The target was the RQC P-site tRNA stabilizing factor from the Terrabacteria group, and the binder was a 124-residue nanobody.

Target sequence: MRLDKFLKVSRLIKRRTVANEVSDTGRVFVNGNPAKPAKQVKEGDVIRIEYANRAVTAKILKVPANNVSVQEAPTLYEIIE

Starting nanobody: EVQLVESGGGLVQPGGSLRLSCAASGFTINTLTIIGWVRRAPGKGEELVARLSRFLDTTSYADSVKGRFTISADISKNTAYLQMNSLRVEDTAVYYCAKFVFTVDPDGNDISHWGQGTLVTVSS

Predicted complex (target, then binder):
Amino acid sequence: MRLDKFLKVSRLIKRRTVANEVSDTGRVFVNGNPAKPAKQVKEGDVIRIEYANRAVTAKILKVPANNVSVQEAPTLYEIIE
Amino acid sequence: EVQLVESGGGLVQPGGSLRLSCAASGFTINTLTIIGWVRRAPGKGEELVARLSRFLDTTSYADSVKGRFTISADISKNTAYLQMNSLRVEDTAVYYCAKFVFTVDPDGNDISHWGQGTLVTVSS
């Protein structure tokens, strides 16, 4: 699955305009490397999103075939420090 | 089980103040918490009144309440608050505490859990 689609379906970055803003003013990393929206991601990959003076790091637990419910979205990843 | 229990609603005159409380259980209010208040008035549908993102360190408000309402959280009490000042008749509604799905999107408004609501009536 593309990184941008995973961020959307997991709701980590819901709006495409916000995803573009985070890419312009913050940074998204996959397994420690800067990543573009088209980067393919899989189970076990580690995503880091830097925004302003904060960061969140999430390990991908599941890559769904399609969109998921609001209740299922947080189950796709595990937040790590 | 995540639960949100609102309190502090009641009857108040225009120009008065109320503080709503939202006691959280089944999770700890932490740096990933996004919590807010949604109100429902007769004939008006749902309005997102206030949203607090601890990760973004931001608050946002509906235009109708800016400058009058303040959202906050007390981590030691695991409780969120809505301070409502300069109340108007149009603020009459049922107020619901809401826990949002975590996002870095400042406009992300997906609600995972709702409280039962507390009635606020502003009447002269």
């Amino acid at each position: 699955m593309r990184l941008d689609k995973f961020l959307k379906v997991s709701r980590l970055i819901k709006r495409r305009t916000v995803a573009n803003e985070v890419s312009d003013t913050g940074r998204v990393f996959v397994n420690g490397n800067p990543a573009k929206p088209a980067k393919q991601v899989k189970e076990g990959d580690v995503i880091r999103i830097e925004y302003a003076n904060r960061a969140v790091t999430a390990k991908i637990l599941k890559v769904p075939a399609n969109n998921v419910s609001v209740q299922e979205a947080p189950t796709l990843y595990e937040i790590i420090e | 089980e995540v639960q949100l229990v609102e309190s502090g609603g009641g009857l108040v005159q225009p120009g008065g103040s109320l503080r709503l409380s939202c006691a959280a259980s089944g999770f700890t209010i932490n740096t990933l918490t996004i919590i807010g208040w949604v109100r429902r008035a007769p004939g008006k549908g749902e309005e997102l009144v206030a949203r607090l993102s601890r990760f973004l360190d931001t608050t946002s408000y509906a235009d109708s309440v800016k400058g009058r309402f303040t959202i906050s959280a007390d981590i030691s009490k695991n409780t969120a608050y809505l301070q409502m000042n300069s109340l108007r008749v149009e603020d009459t509604a049922v107020y619901y505490c809401a826990k949002f799905v975590f996002t870095v999107d400042p406009d992300g408004n997906d609600i995972s859990h709702w409280g039962q609501g507390t009635l606020v009536t502003v009447s002269s």

All structures and changes in binding described here were predicted by computer, and none was measured. Residues are numbered sequentially along each chain, not by an antibody scheme. The starting design had no reliably predicted position on the target. It served as the first lead, and each step was compared with the current lead.

## Step 1: Leu32Phe

Leu32, in the nanobody's CDR1, had no assignable contacts in the unplaced starting design. Its mutation to phenylalanine was computed to be favorable, and the variant became the current lead. The nanobody now took a defined position, with Phe32 against target Val56, Ile79 and Glu81. The larger ring probably covered the two hydrophobic strand residues better than leucine could.

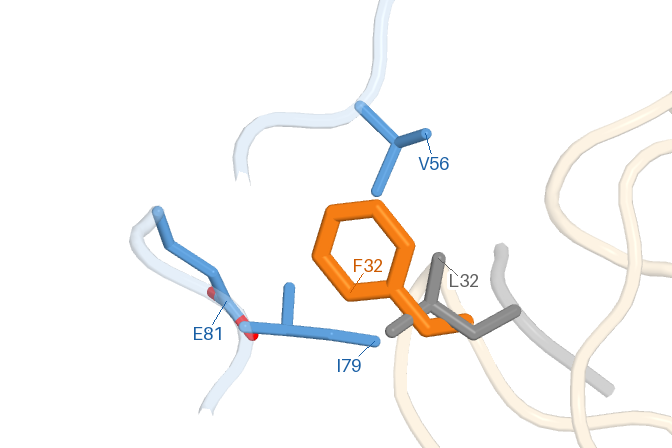
Leu32Phe, with the old side chain in gray, the new one in orange, and target Val56, Ile79 and Glu81 in blue. Here and below, any dashes link polar atoms that lie close in one sampled model; the text follows the consensus of the predictions, so the two can differ.

## Step 2: Thr103Ile + Ile111Leu

In CDR3, Thr103 hydrogen-bonded to the backbone of target Arg11 and Leu12, while Ile111 only grazed target Val70. The pair of mutations was computed to be strongly unfavorable, and no dependable complex remained. Isoleucine lacks threonine's hydroxyl, so lost hydrogen bonds were a plausible cause, although neither mutation was tested alone.

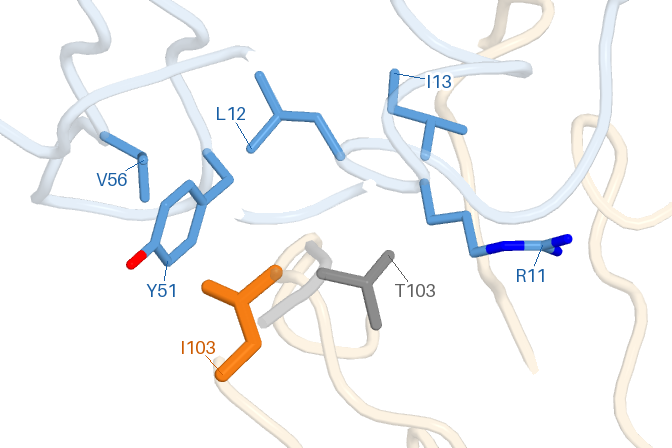
Thr103Ile beside target Arg11, Leu12, Ile13, Tyr51 and Val56.

## Step 3: Asp110Pro

Asp110 of CDR3 formed salt bridges with target Arg11 and Lys14 and rested against Val70. Proline here was computed to be highly unfavorable, leaving the nanobody's placement uncertain. It removed a negative charge facing two basic residues and restricted the loop's backbone, either of which could have been responsible.

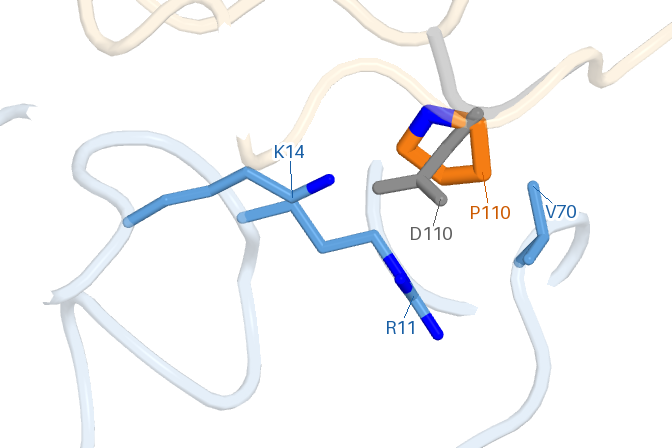
Asp110Pro, overlaid on the earlier pose, with target Arg11, Lys14 and Val70.

## Step 4: Phe55Met

Phe55 of CDR2 lay along target strand residues Arg54, Ala55 and Val56, and its backbone hydrogen-bonded to Arg54. The change to methionine was computed to be very unfavorable, and the binding mode became unclear. A flexible chain, though still hydrophobic, probably could not replace the ring's broad, flat surface.

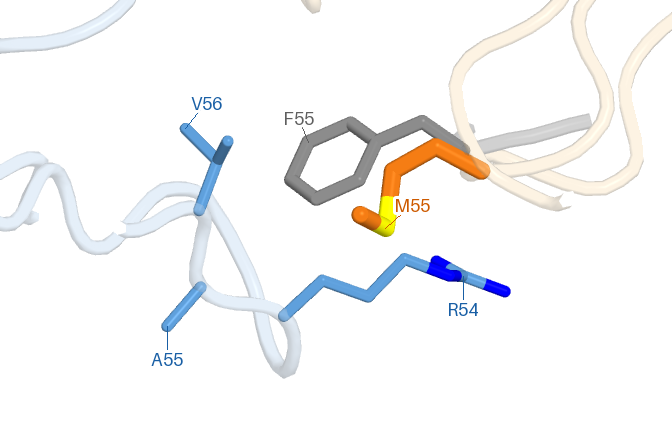
Phe55Met, overlaid on the earlier pose, with target Arg54, Ala55 and Val56.

## Step 5: Phe55Ile + Ser112Leu

Isoleucine replaced the Phe55 ring on the same target strand, and leucine replaced CDR3's Ser112, which lightly touched target Val70 and Gln71. Together they were computed to be strongly unfavorable, with no settled position for the nanobody. This fitted a need for phenylalanine at position 55, but Ser112Leu may also have contributed.

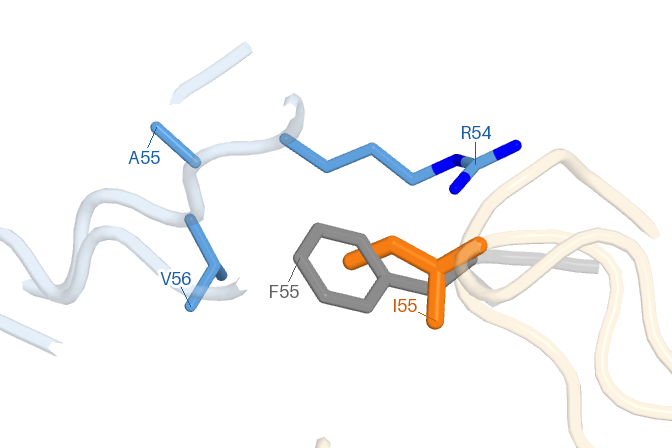
Phe55Ile, placed on the earlier pose, near target Arg54, Ala55 and Val56.

## Step 6: Asp107Ser

Asp107 sat in CDR3 without any consistent target contact. Serine in its place was computed to be highly unfavorable, and the complex could no longer be modelled reliably. The contacts did not explain this result.

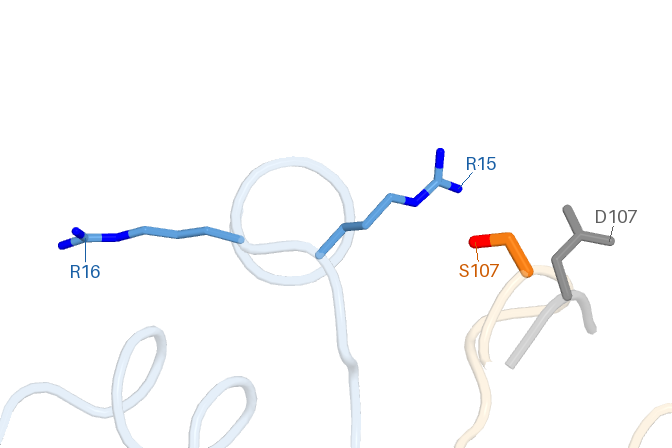
Asp107Ser near target Arg15 and Arg16.

## Step 7: Ile111Phe

CDR3's Ile111, in marginal contact with target Val70, was enlarged to phenylalanine. This was computed to be very unfavorable and gave no trustworthy placement. So slight a contact hardly accounted for the effect, though the ring may have disturbed the shape of CDR3 itself.

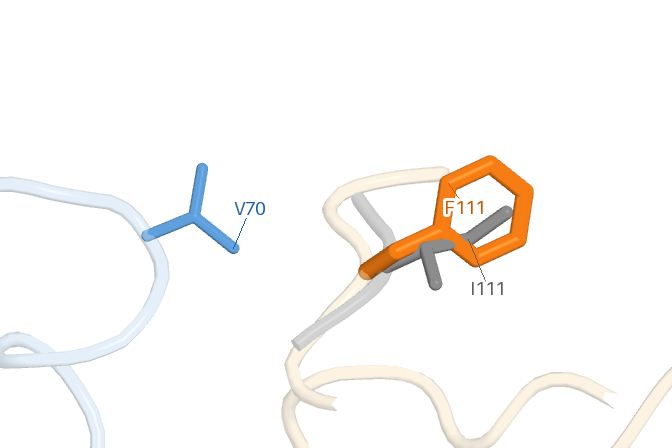
Ile111Phe, overlaid on the earlier pose, with target Val70.

## Step 8: Asp57Gln

Asp57 of CDR2 made a salt bridge with target Arg54. Glutamine was computed to be strongly unfavorable, and the nanobody lost its defined position. A neutral amide can hydrogen-bond but cannot form an ion pair, which suggested that the charge mattered, perhaps along with aspartate's shorter reach.

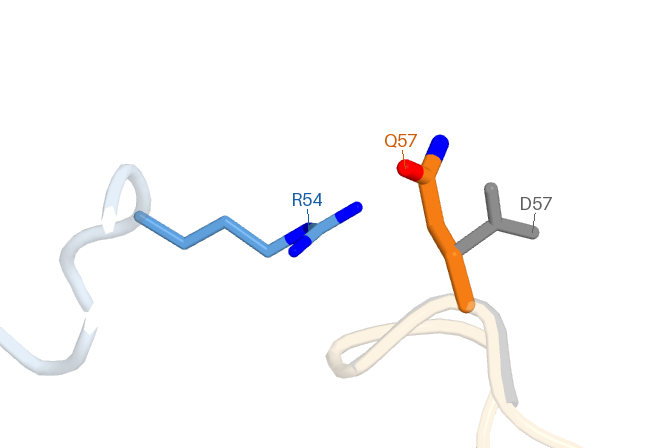
Asp57Gln, placed on the earlier pose, beside target Arg54.

## Step 9: Phe102Ile

Phe102 of CDR3 nestled against target Leu12, Val56 and Ile79, sharing the last two with the nanobody's Phe32. Exchanging it for isoleucine was computed to be highly unfavorable, with no clear binding mode. The smaller, branched side chain probably left this hydrophobic patch underfilled.

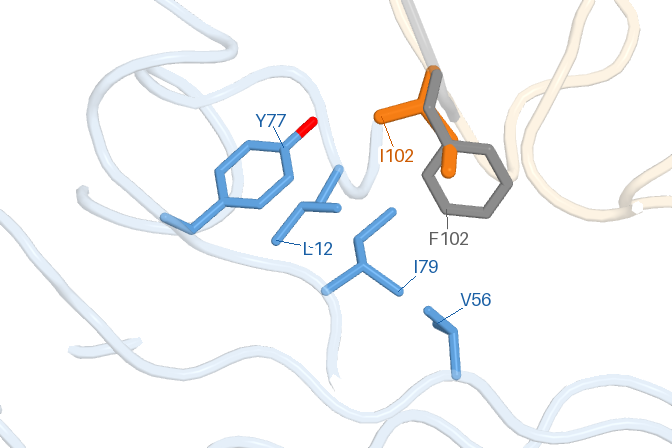
Phe102Ile, overlaid on the earlier pose, with target Leu12, Val56, Tyr77 and Ile79.

## Step 10: Asp105Asn + Asp110Gln

Two CDR3 acids became amides: Asp105, which lay against target Lys14, and Asp110, which paired with target Arg11 and Lys14 and touched Val70. The double mutation was computed to be very unfavorable and left the complex poorly defined. Losing two charges beside a basic target loop was the likely cause, but their shares could not be separated.

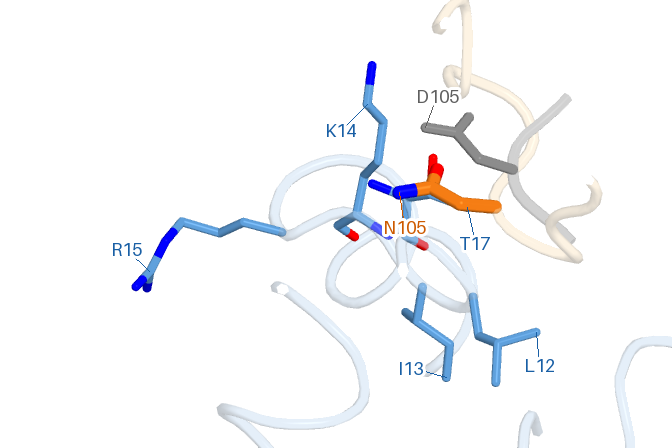
Asp105Asn, placed on the earlier pose, with target Leu12, Ile13, Lys14, Arg15 and Thr17.

## Step 11: Leu56Tyr + Asp107Ser

Leu56 of CDR2 contacted target Tyr51, while Asp107 of CDR3 had no regular partner. The combination was computed to be favorable, and both mutations joined Phe32 in the current lead.

Tyr56 leaned on target Arg54 and Ser107 hydrogen-bonded to target Arg15, while the nanobody's Phe55 lost contact with target Val56. Asp107Ser alone had been highly unfavorable in step 6, so the tyrosine made the difference between those two variants, possibly because aromatic rings lie well against arginine. Whether serine helped once tyrosine was present was not isolated.

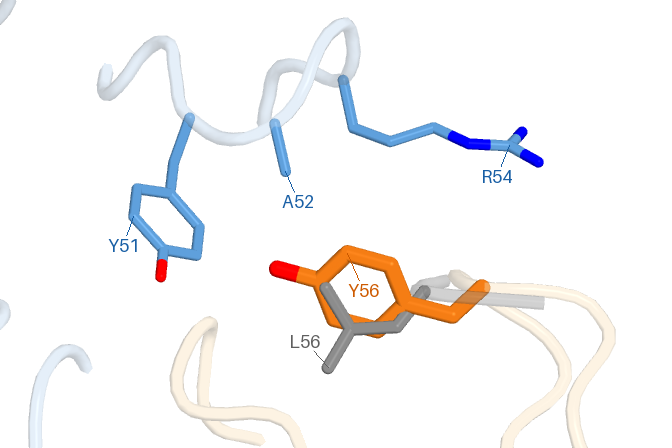
Leu56Tyr with target Tyr51, Ala52 and Arg54.

## Step 12: Val104Leu

Val104 of CDR3 shared a backbone-to-backbone hydrogen bond with target Leu12 and sat among Ile13, Ile49 and Tyr51. Leucine was computed to be about neutral, so the current lead kept valine. Leu104 preserved the hydrogen bond and the contacts with target Ile13 and Ile49, but traded Tyr51 for Val56. The nanobody's Asp110 also gained packing against target Arg11. The site seemed to accept either aliphatic side chain.

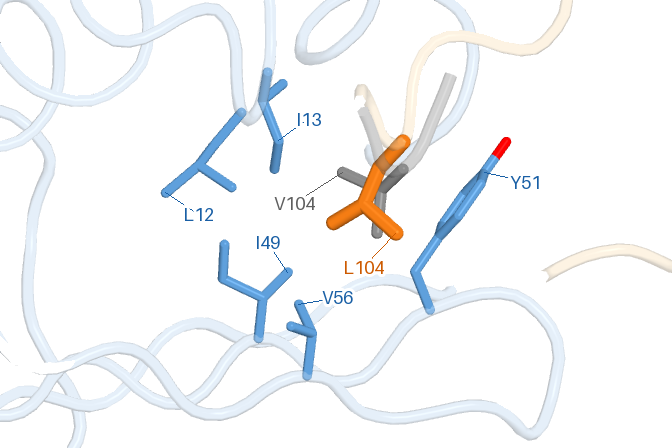
Val104Leu among target Leu12, Ile13, Ile49, Tyr51 and Val56.

## Step 13: Gly108Glu

Gly108 of CDR3 only brushed target Lys14. Glutamate at this position was computed to be strongly favorable and was carried into the current lead.

Glu108 lay against target Lys14 and formed a salt bridge with it. Elsewhere in the nanobody, Phe55 regained target Val56, Asp105 lost a hydrogen bond to the backbone of target Arg15, and Asp110 no longer packed against target Val70. An added acid within reach of the basic loop probably outweighed these losses.

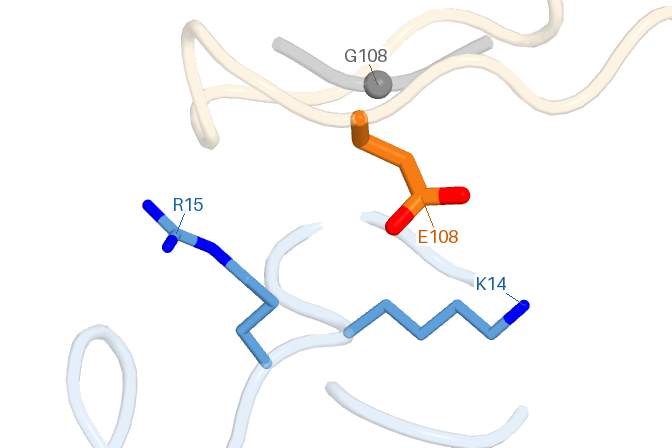
Gly108Glu beside target Lys14 and Arg15.

## Step 14: Phe32Met + Ser107Asp

Phe32 covered target Val56 and Ile79, and Ser107 hydrogen-bonded to target Arg15. Mutating both was computed to be very unfavorable, and the nanobody could not be placed with confidence. Loss of the ring would agree with step 1, though the return of aspartate at position 107 could also have played a part.

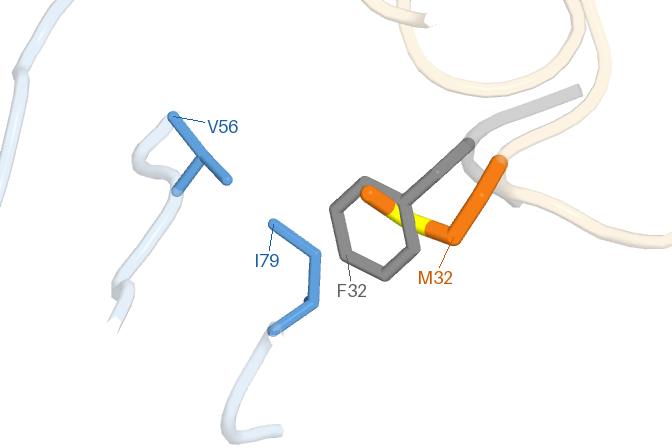
Phe32Met with target Val56 and Ile79.

## Step 15: Asp105Lys

In the current lead, Asp105 formed a salt bridge with target Arg15. Reversing its charge was computed to be highly unfavorable, and no reliable complex emerged. Lysine presumably replaced attraction with repulsion near target Lys14 and Arg15, and its length may have added crowding.

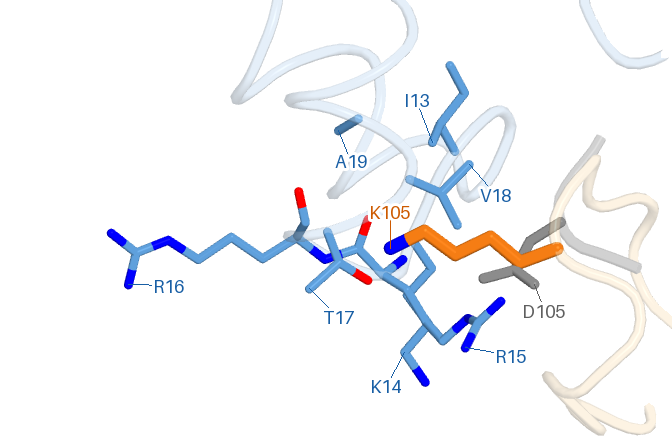
Asp105Lys, overlaid on the earlier pose, with target residues Ile13 through Ala19.

## Step 16: Asp105Ser + Ser107Asp

Both CDR3 residues engaged target Arg15, Asp105 by a salt bridge and Ser107 by a hydrogen bond. Swapping them was computed to be strongly unfavorable and left the binding mode unresolved. Net charge was unchanged, so the placement of the acid appeared to matter, although neither mutation could be blamed alone.

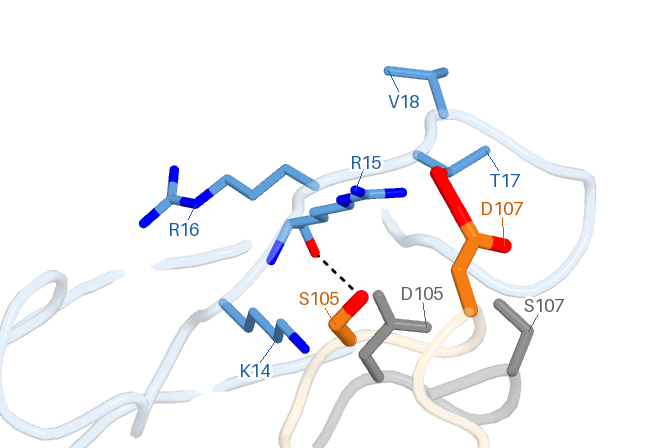
Asp105Ser + Ser107Asp with target Lys14, Arg15, Arg16, Thr17 and Val18.

## Step 17: Tyr56Val

The nanobody's Tyr56 now rested on target Ala52 and Arg54, with its backbone hydrogen-bonded to Arg54. Valine was computed to be unfavorable and was not kept. It touched target Tyr51 instead and lacked the hydrogen bond, while the nanobody's Asp110 regained target Val70. The short side chain was probably unable to cover the arginine as tyrosine had.

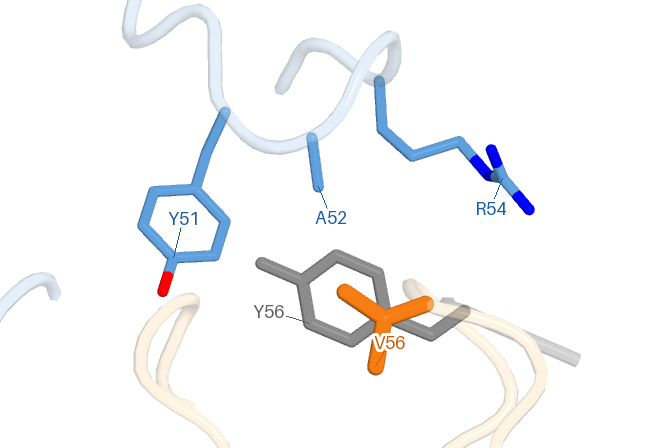
Tyr56Val near target Tyr51, Ala52 and Arg54.

## Step 18: Tyr56Trp

The same tyrosine, lying on target Ala52 and Arg54, was changed to tryptophan. The larger ring was computed to be unfavorable, so tyrosine stayed. Trp56 kept both packing partners and added target Tyr51, but its backbone no longer bonded to Arg54. The nanobody's Phe55 lost target Val56, while Asp105 recovered its hydrogen bond to the backbone of target Arg15. The extra bulk may have shifted CDR2 on the strand.

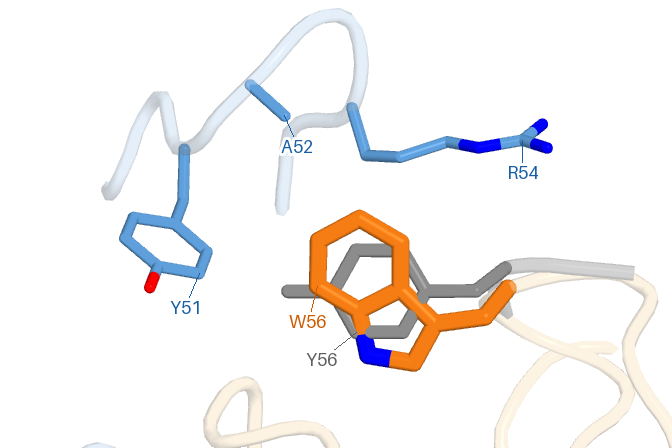
Tyr56Trp near target Tyr51, Ala52 and Arg54.

## Step 19: Phe55Tyr + Asp105Ala

Phe55, stretched along target Arg54 to Val56, gained a hydroxyl, and Asp105 gave up the carboxylate that paired with target Arg15. These mutations were computed to be very unfavorable, with no dependable placement. The lost salt bridge, a poorly accommodated hydroxyl or both could have been responsible.

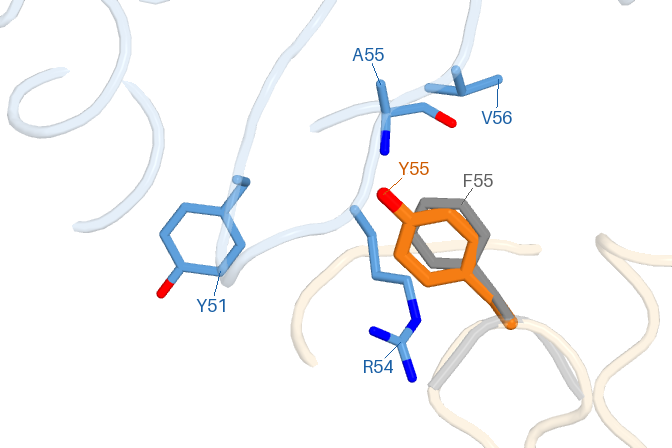
Phe55Tyr, overlaid on the earlier pose, with target Tyr51, Arg54, Ala55 and Val56.

## The resulting design

The best design overall came from step 13 and carried Leu32Phe + Leu56Tyr + Asp107Ser + Gly108Glu. It was computed to be far more favorable than the start and had a confidently predicted interface.

Final nanobody: EVQLVESGGGLVQPGGSLRLSCAASGFTINTFTIIGWVRRAPGKGEELVARLSRFYDTTSYADSVKGRFTISADISKNTAYLQMNSLRVEDTAVYYCAKFVFTVDPSENDISHWGQGTLVTVSS

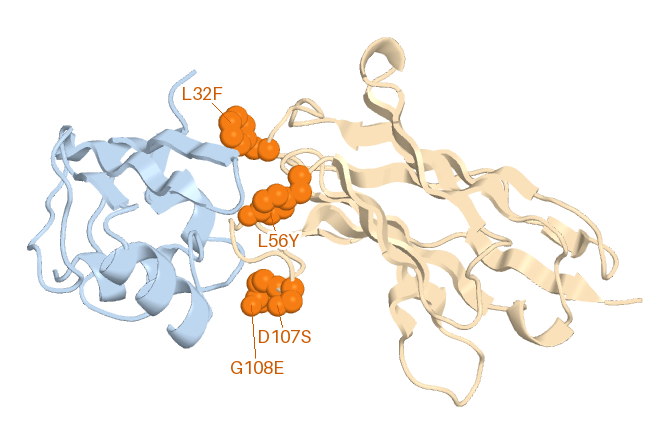
The whole final complex, with the target in pale blue, the nanobody in pale orange, and side chains that differ from the start as orange spheres.

## What the predictions favored

On the target's hydrophobic patch of Leu12, Val56 and Ile79, the predictions favored phenylalanine at binder positions 32 and 102. Binder position 104, against target Ile13 and Ile49, accepted valine or leucine. Its backbone and the neighboring Thr103 hydrogen-bonded to the target's main chain at Arg11 and Leu12.

Along the strand around target Arg54, the preferred CDR2 residues were Phe55, Tyr56 and Asp57, giving two rings for packing and an acid for the arginine. Tyrosine at binder position 56 outranked both the smaller valine and the larger tryptophan.

The target's basic loop was best matched by precisely placed CDR3 acids: Asp105 for target Arg15, Glu108 for Lys14, and Asp110 for Arg11 and Lys14. The binder's Ser107 also reached target Arg15, but was part of a favorable design only alongside Tyr56.

The predictions argued against replacing the interface rings with non-aromatic side chains, and against neutralizing, reversing or moving the salt-bridging acids. They also called for care at binder positions 107 and 111, where single mutations had large computed costs despite little or no contact with the target.